Side-chain swaps in a minibinder against a carboxyl-terminal protease

The starting design was a 69-residue minibinder modelled against a carboxyl-terminal protease from Oscillospiraceae, possibly a single domain of that protein. It laid a helix along the target's surface and paired one strand with a target strand. All structures and binding changes were predicted computationally, and none was confirmed by measurement.

Target sequence: MCHSRPVASGRLIVYTEDKLGNRSERKSDSKELDIPLAILVNGYSASASEILSGAVKDHDKGTLIGTKTFGKGLVQAVQELQDGSGLKVTVARYFTPSGVCIHKEGIQPDIVVELNEKYSNLPVSQVPREDDAQLKKAIEVIREQIH

Starting design: SRLMRVLRNLRDLLDDIPDFLKGQVDPEMVVDPEAPDIVLVLVRFRYRDPEEEPEGDVFQRIVLYNPDN

Structure prediction before any mutation:
């Protein structure tokens, strides 16, 4: 069986590895995010959000700002048992293009910025613009990159 | 425009994320009069495993410079 090598471009977005060490890669034909870009992350950023964030970070296509993400990095399958109940079985783990396992560790922001704790359980849409330290930092970072 | 090309490329990237994780890109260009050079894109992620993941719709915010400004 012929296995393709990892692509040496910004095209790998995530790979899985099972317990036998077999890898399966997911790639994107998307080529250029060639304007300044920041992604805001927090502990509610999970799964697909972490895959996006990790790919952007590892390919240097943007800056991650906020707090550590949730850390959901398992591939699970459901097996039906004889009594009709289901059993989740972990079959692989997700890794960022640079080889960081997402599970439990999550994706670390490039710049840690916490919101005031009174907003910690609110939807981001309910954070007043003037109190949104993460958005303010993102704007500052983006503006510094256009010189 | 260059911004629209980057937005299309971002959508293509999101579409290539594994199918069991689905995002919706709502490219609402939020223009702050004091920051007209900034575009905010909201991406909605729906999580499929309520036992191990946050429930409900979660928005990831993507902040871009608007090069057409």

On the binder's helix, V6, L10, L13, L14 and I17 covered a largely nonpolar patch that included target L33, I35, I51 and L52. On its third strand, R61, V63 and Y65 formed backbone hydrogen bonds with target L40, A38 and P36, respectively. Acidic binder residues met target K72, K88, R129 and R143. Each variant was compared with the template, meaning the best design up to that point, and swaps always refer to binder residues.

The variant with Q60S and V63W was predicted to underperform the template by a large margin. Both positions lie on the third strand. Q60 had touched target I39 and hydrogen-bonded to target S49 and S53, whereas the shorter serine kept only the bond to S49. W63 retained the backbone pairing and reached target L135 as well as L40 and A138. Lost polar contact, crowding by the tryptophan, or both could have been responsible.

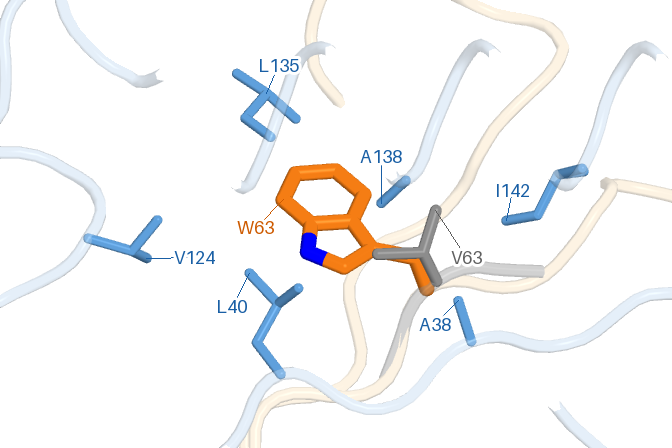
V63W is shown with target A38, L40, L135 and A138, with the old side chain in gray, the new one in orange and target residues in blue. Throughout, dashed lines are the polar contacts of just the one model drawn; the text counts only contacts that most of the models share.

The predicted effect of V6A on binding was neutral. This helix position touched target I35 with either side chain, suggesting that a methyl group was enough there. The swap was not retained.

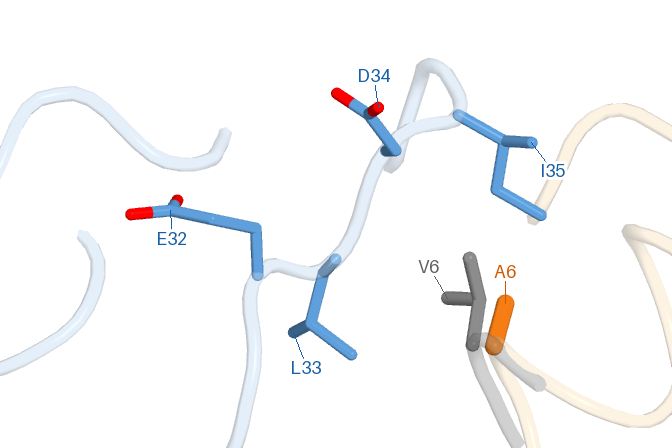
V6A is shown with target L33, D34 and I35.

With Q60N, the binder was expected to bind about equally well. Asparagine is shorter than glutamine but has the same amide group, and it preserved the hydrogen bonds to target S49 and S53. It also touched target L52, while binder V58 and I62 lost contacts. The site appeared to accept either amide, and the template kept Q60.

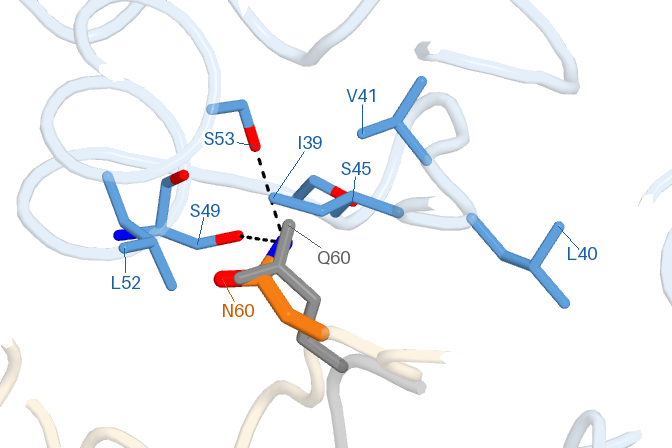
Q60N is shown with target I39, S49, L52 and S53.

With I38V, the target was predicted to be held about as tightly. On the second strand, I38 had rested against I139 and I142 of a target helix. Valine, one carbon smaller, reached only I139, and binder V63 lost contact with target L40. These losses apparently mattered little, and the template was unchanged.

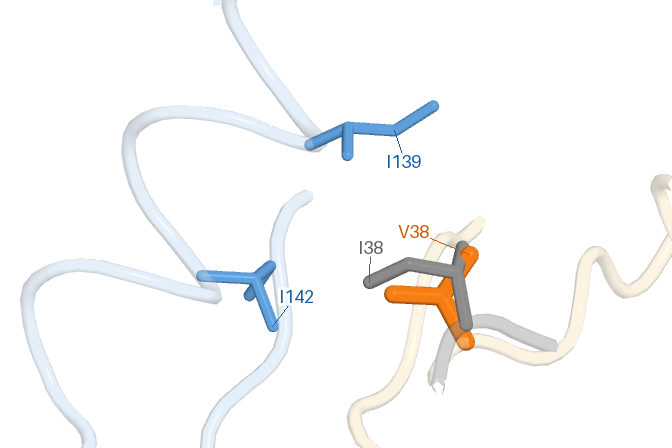
I38V is shown with target I139 and I142.

The variant combining V6A and E53L roughly matched the template in predicted binding. A6 again touched target I35, and in the loop, L53 lay against target K72 as the glutamate had. Elsewhere, binder E34 gained contact with target R129, while binder V58 lost contact with target Y44. The pair was not carried forward.

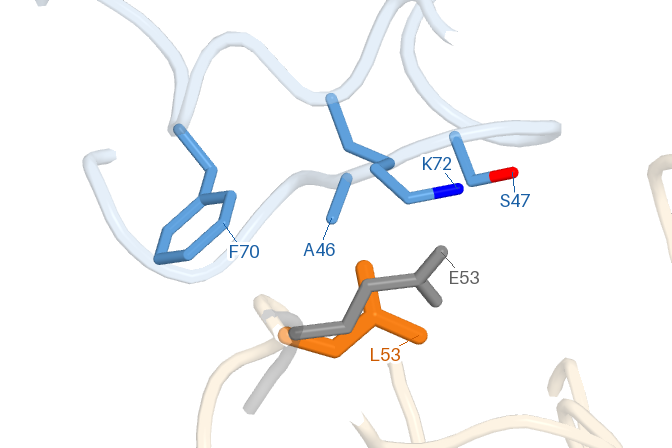
E53L is shown with target A46, S47, F70 and K72.

The computed effect of R61M was strongly detrimental. In the paired strand, R61 had bonded through its backbone to target L40, touched L40 and V124, and formed a salt bridge with target D132. With methionine, the model could not place the binder reliably, so the contacts could not reveal the cause. The swap was discarded.

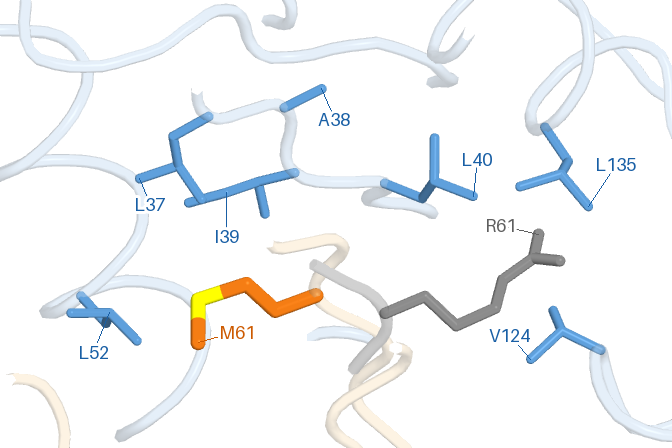
R61M is shown with target L40, V124 and L135.

With E53L alone, the binder was predicted to bind better. E53 had touched target K72 without forming a salt bridge, so leucine may have suited the nonpolar stem of that lysine better. Binder Y47 gained a hydrogen bond to the backbone of target A48, and binder V63 reached target I142, although other contacts were lost. The contacts did not clearly explain why no gain had appeared alongside V6A. This variant became the template.

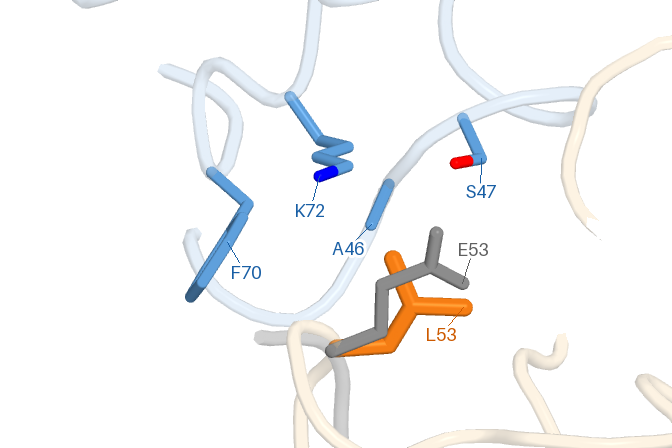
E53L is shown with target S47, F70 and K72.

With D37V, the target was expected to be held more weakly. The loop aspartate had formed a salt bridge with target R143, whereas valine made no lasting contact. Binder V63 and Y65 also lost touch with target I142. A negative charge probably suited this site beside the arginine, and D37 was kept.

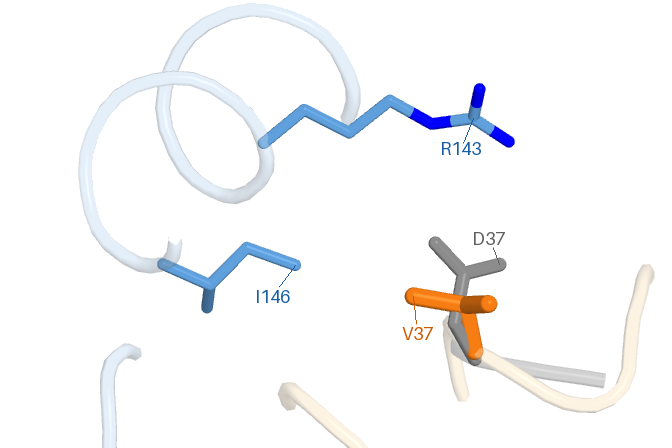
D37V is shown with target R143 and I146.

The binder with L64R fell far below the template in predicted binding. On the third strand, L64 had nestled against target I35 and L37. Arginine still touched both and added a hydrogen bond to the backbone of I35, but the binder's helix lost contacts from R2, R5 and V6 to target D34 and I35. A long, charged side chain in this nonpolar spot may have disturbed the neighboring helix. The swap was rejected.

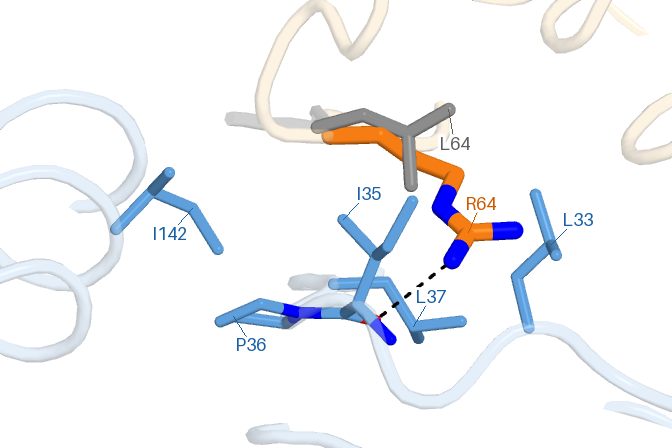
L64R is shown with target L33, I35 and L37.

The modelled effect of Y47H was neutral. On the second strand, Y47 had leaned on target S47 and hydrogen-bonded to the backbone of target A48. The smaller histidine only grazed those residues, which suggested that the tyrosine's hydrogen bond was dispensable. The template kept Y47.

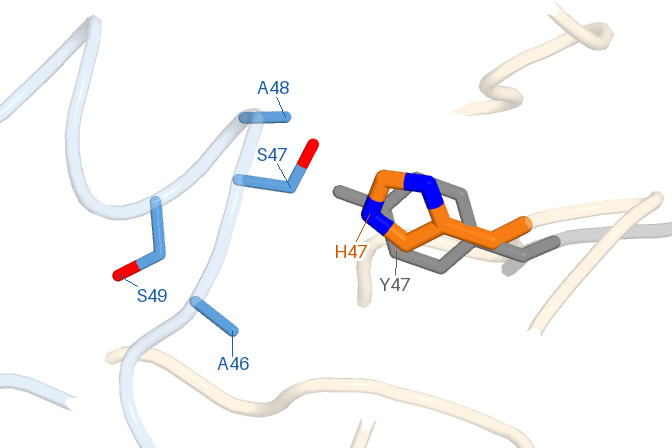
Y47H is shown with target A46, S47 and A48.

With D16W and Y47L together, the binder was predicted to bind worse. On the helix, tryptophan stayed against target S28 but lost the aspartate's hydrogen bond to it. L47 made no persistent contact, and binder R2 lost its hold on target D34 and I35. Both swaps put hydrophobic side chains beside polar groups of the target, but their separate effects could not be determined. Neither was kept.

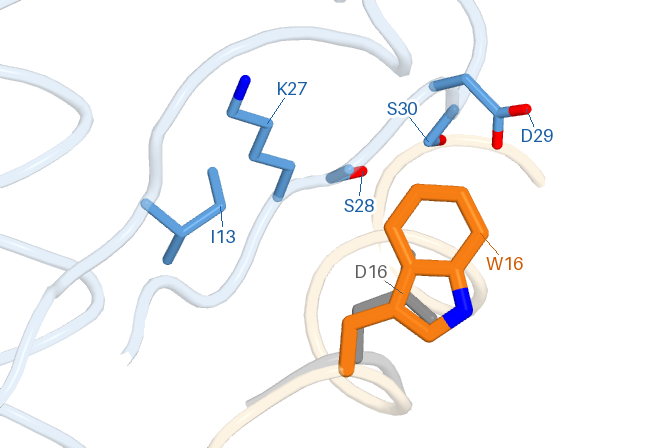
D16W is shown with target S28, D29 and S30.

With R61S, the target was expected to be held about equally tightly. Serine kept the backbone bond and contact with target L40, while giving up target V124 and the salt bridge to D132. That bridge was therefore probably not essential, and its loss alone was unlikely to explain R61M. Methionine's hydrophobic character might have been the difficulty, though the contacts did not establish this. R61 remained in the template.

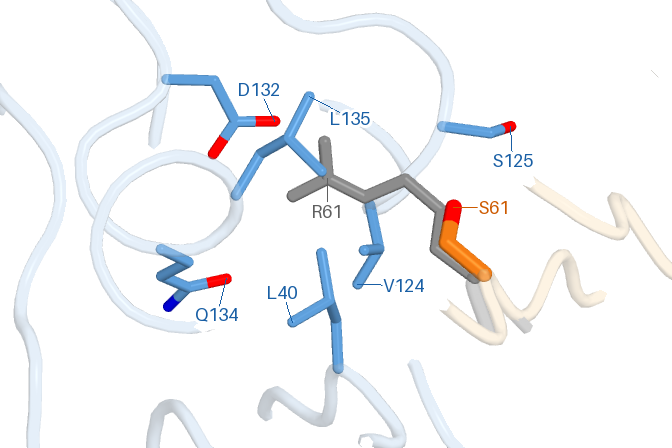
R61S is shown with target L40, V124 and D132.

The binder with D16E and P18A was predicted to outbind the template. The longer glutamate kept the hydrogen bond to target S28 and added bonds to S30 and the backbone of D29, despite approaching the negative charge of D29. P18 had touched target V14 and R26, whereas A18 made no stable contact, and neighboring binder D19 now met R26. Greater reach at position 16 could have helped, as could replacing a proline with helix-favoring alanine, but neither swap was tested alone. Both entered the template.

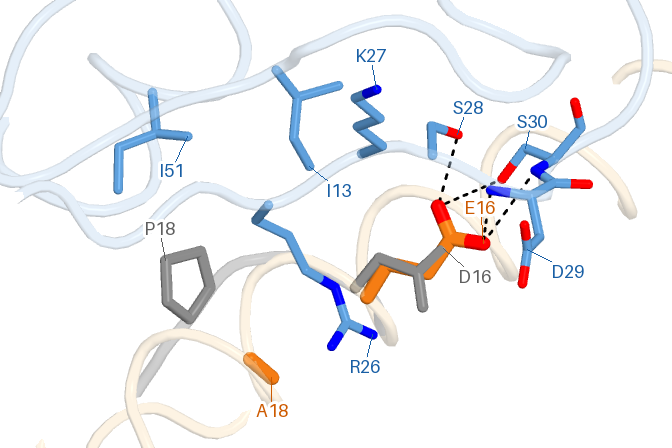
D16E and P18A are shown with target R26, S28, D29 and S30.

The predicted effect of D12R was neutral. On the helix, D12 had only brushed target S30. Arginine made fuller contact, but binder E16 lost its hydrogen bond to the same serine, so the changes may have offset each other. The swap was not adopted.

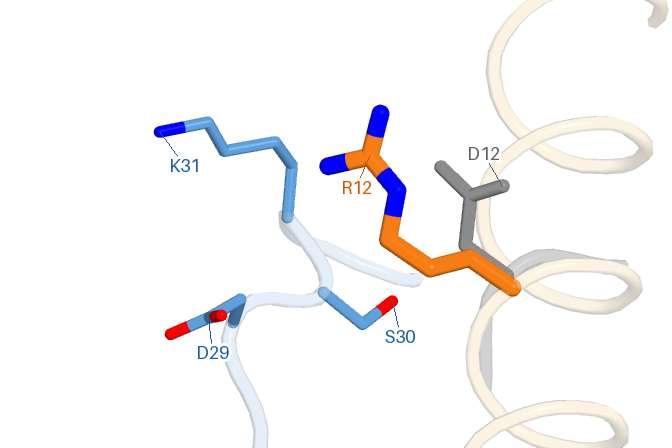
D12R is shown with target D29, S30 and K31.

With E52D, the binder was expected to bind about equally well. The loop glutamate had formed salt bridges with target K72 and K88, while the shorter aspartate reached only K88. The bridge to K72 thus appeared to add little, and the template was unchanged.

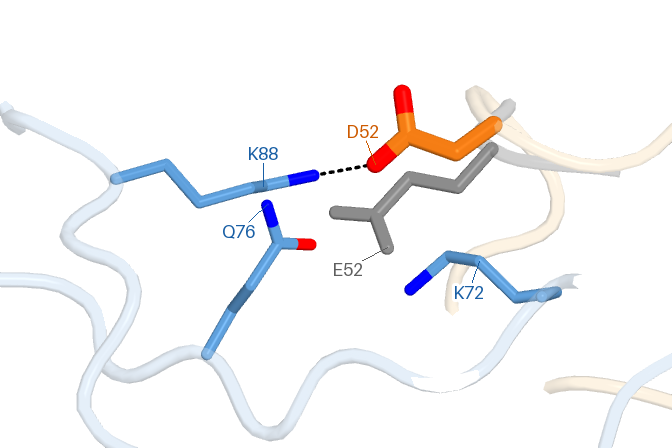
E52D is shown with target K72, Q76 and K88.

With E52D and L64V together, the target was predicted to be held about as tightly. D52 again paired only with target K88, and V64 touched target I35 but no longer L37. Both side chains were shorter but kept their chemical character, which may explain the tolerance. The pair was not retained.

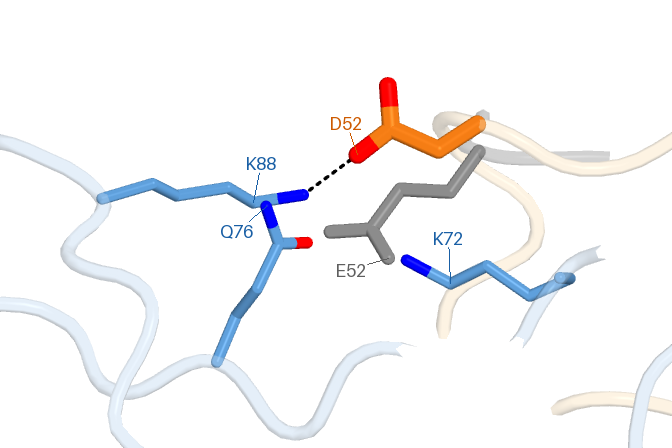
E52D is shown with target K72, Q76 and K88.

The binder with L64V alone also matched the template in predicted binding. Valine made only glancing contact with target I35 and L37, while binder Y65 gained contact with I35. Together with L64R, this suggested that position 64 tolerated reduced size much better than added length and charge. L64 was kept.

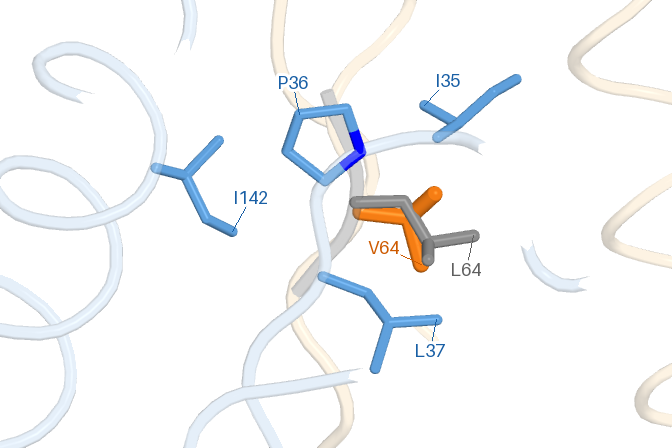
L64V is shown with target I35, P36, L37 and I142.

The best design overall carried E53L, D16E and P18A. It was predicted to bind far better than the starting design, and its interface was modelled with confidence.

Final design: SRLMRVLRNLRDLLDEIADFLKGQVDPEMVVDPEAPDIVLVLVRFRYRDPEELPEGDVFQRIVLYNPDN

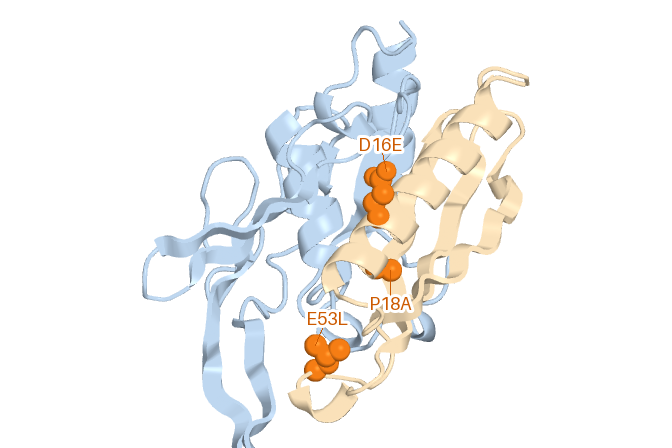
The final complex is shown with the target in pale blue, the binder in pale orange and the side chains that differ from the start as orange spheres.

For this target, the predictions favored a binder that paired its strand at positions 61, 63 and 65 with target P36 through L40, and covered target I35, I51 and L52 with nonpolar helix residues such as V6, L13 and I17. They favored a nonpolar side chain at binder position 64, an aspartate at 37 facing target R143, and leucine at 53 against target K72, with V6 left intact. Glutamate at 16, beside the target's S28 to S30 loop, was favored in combination with alanine at 18. Either amide served at 60, either acid at 52, and arginine or serine at 61, while modestly smaller residues at 38 and 47 were tolerated. The predictions argued most strongly against arginine at 64, methionine at 61, and serine at 60 combined with tryptophan at 63. They also disfavored valine at 37 and the pairing of tryptophan at 16 with leucine at 47.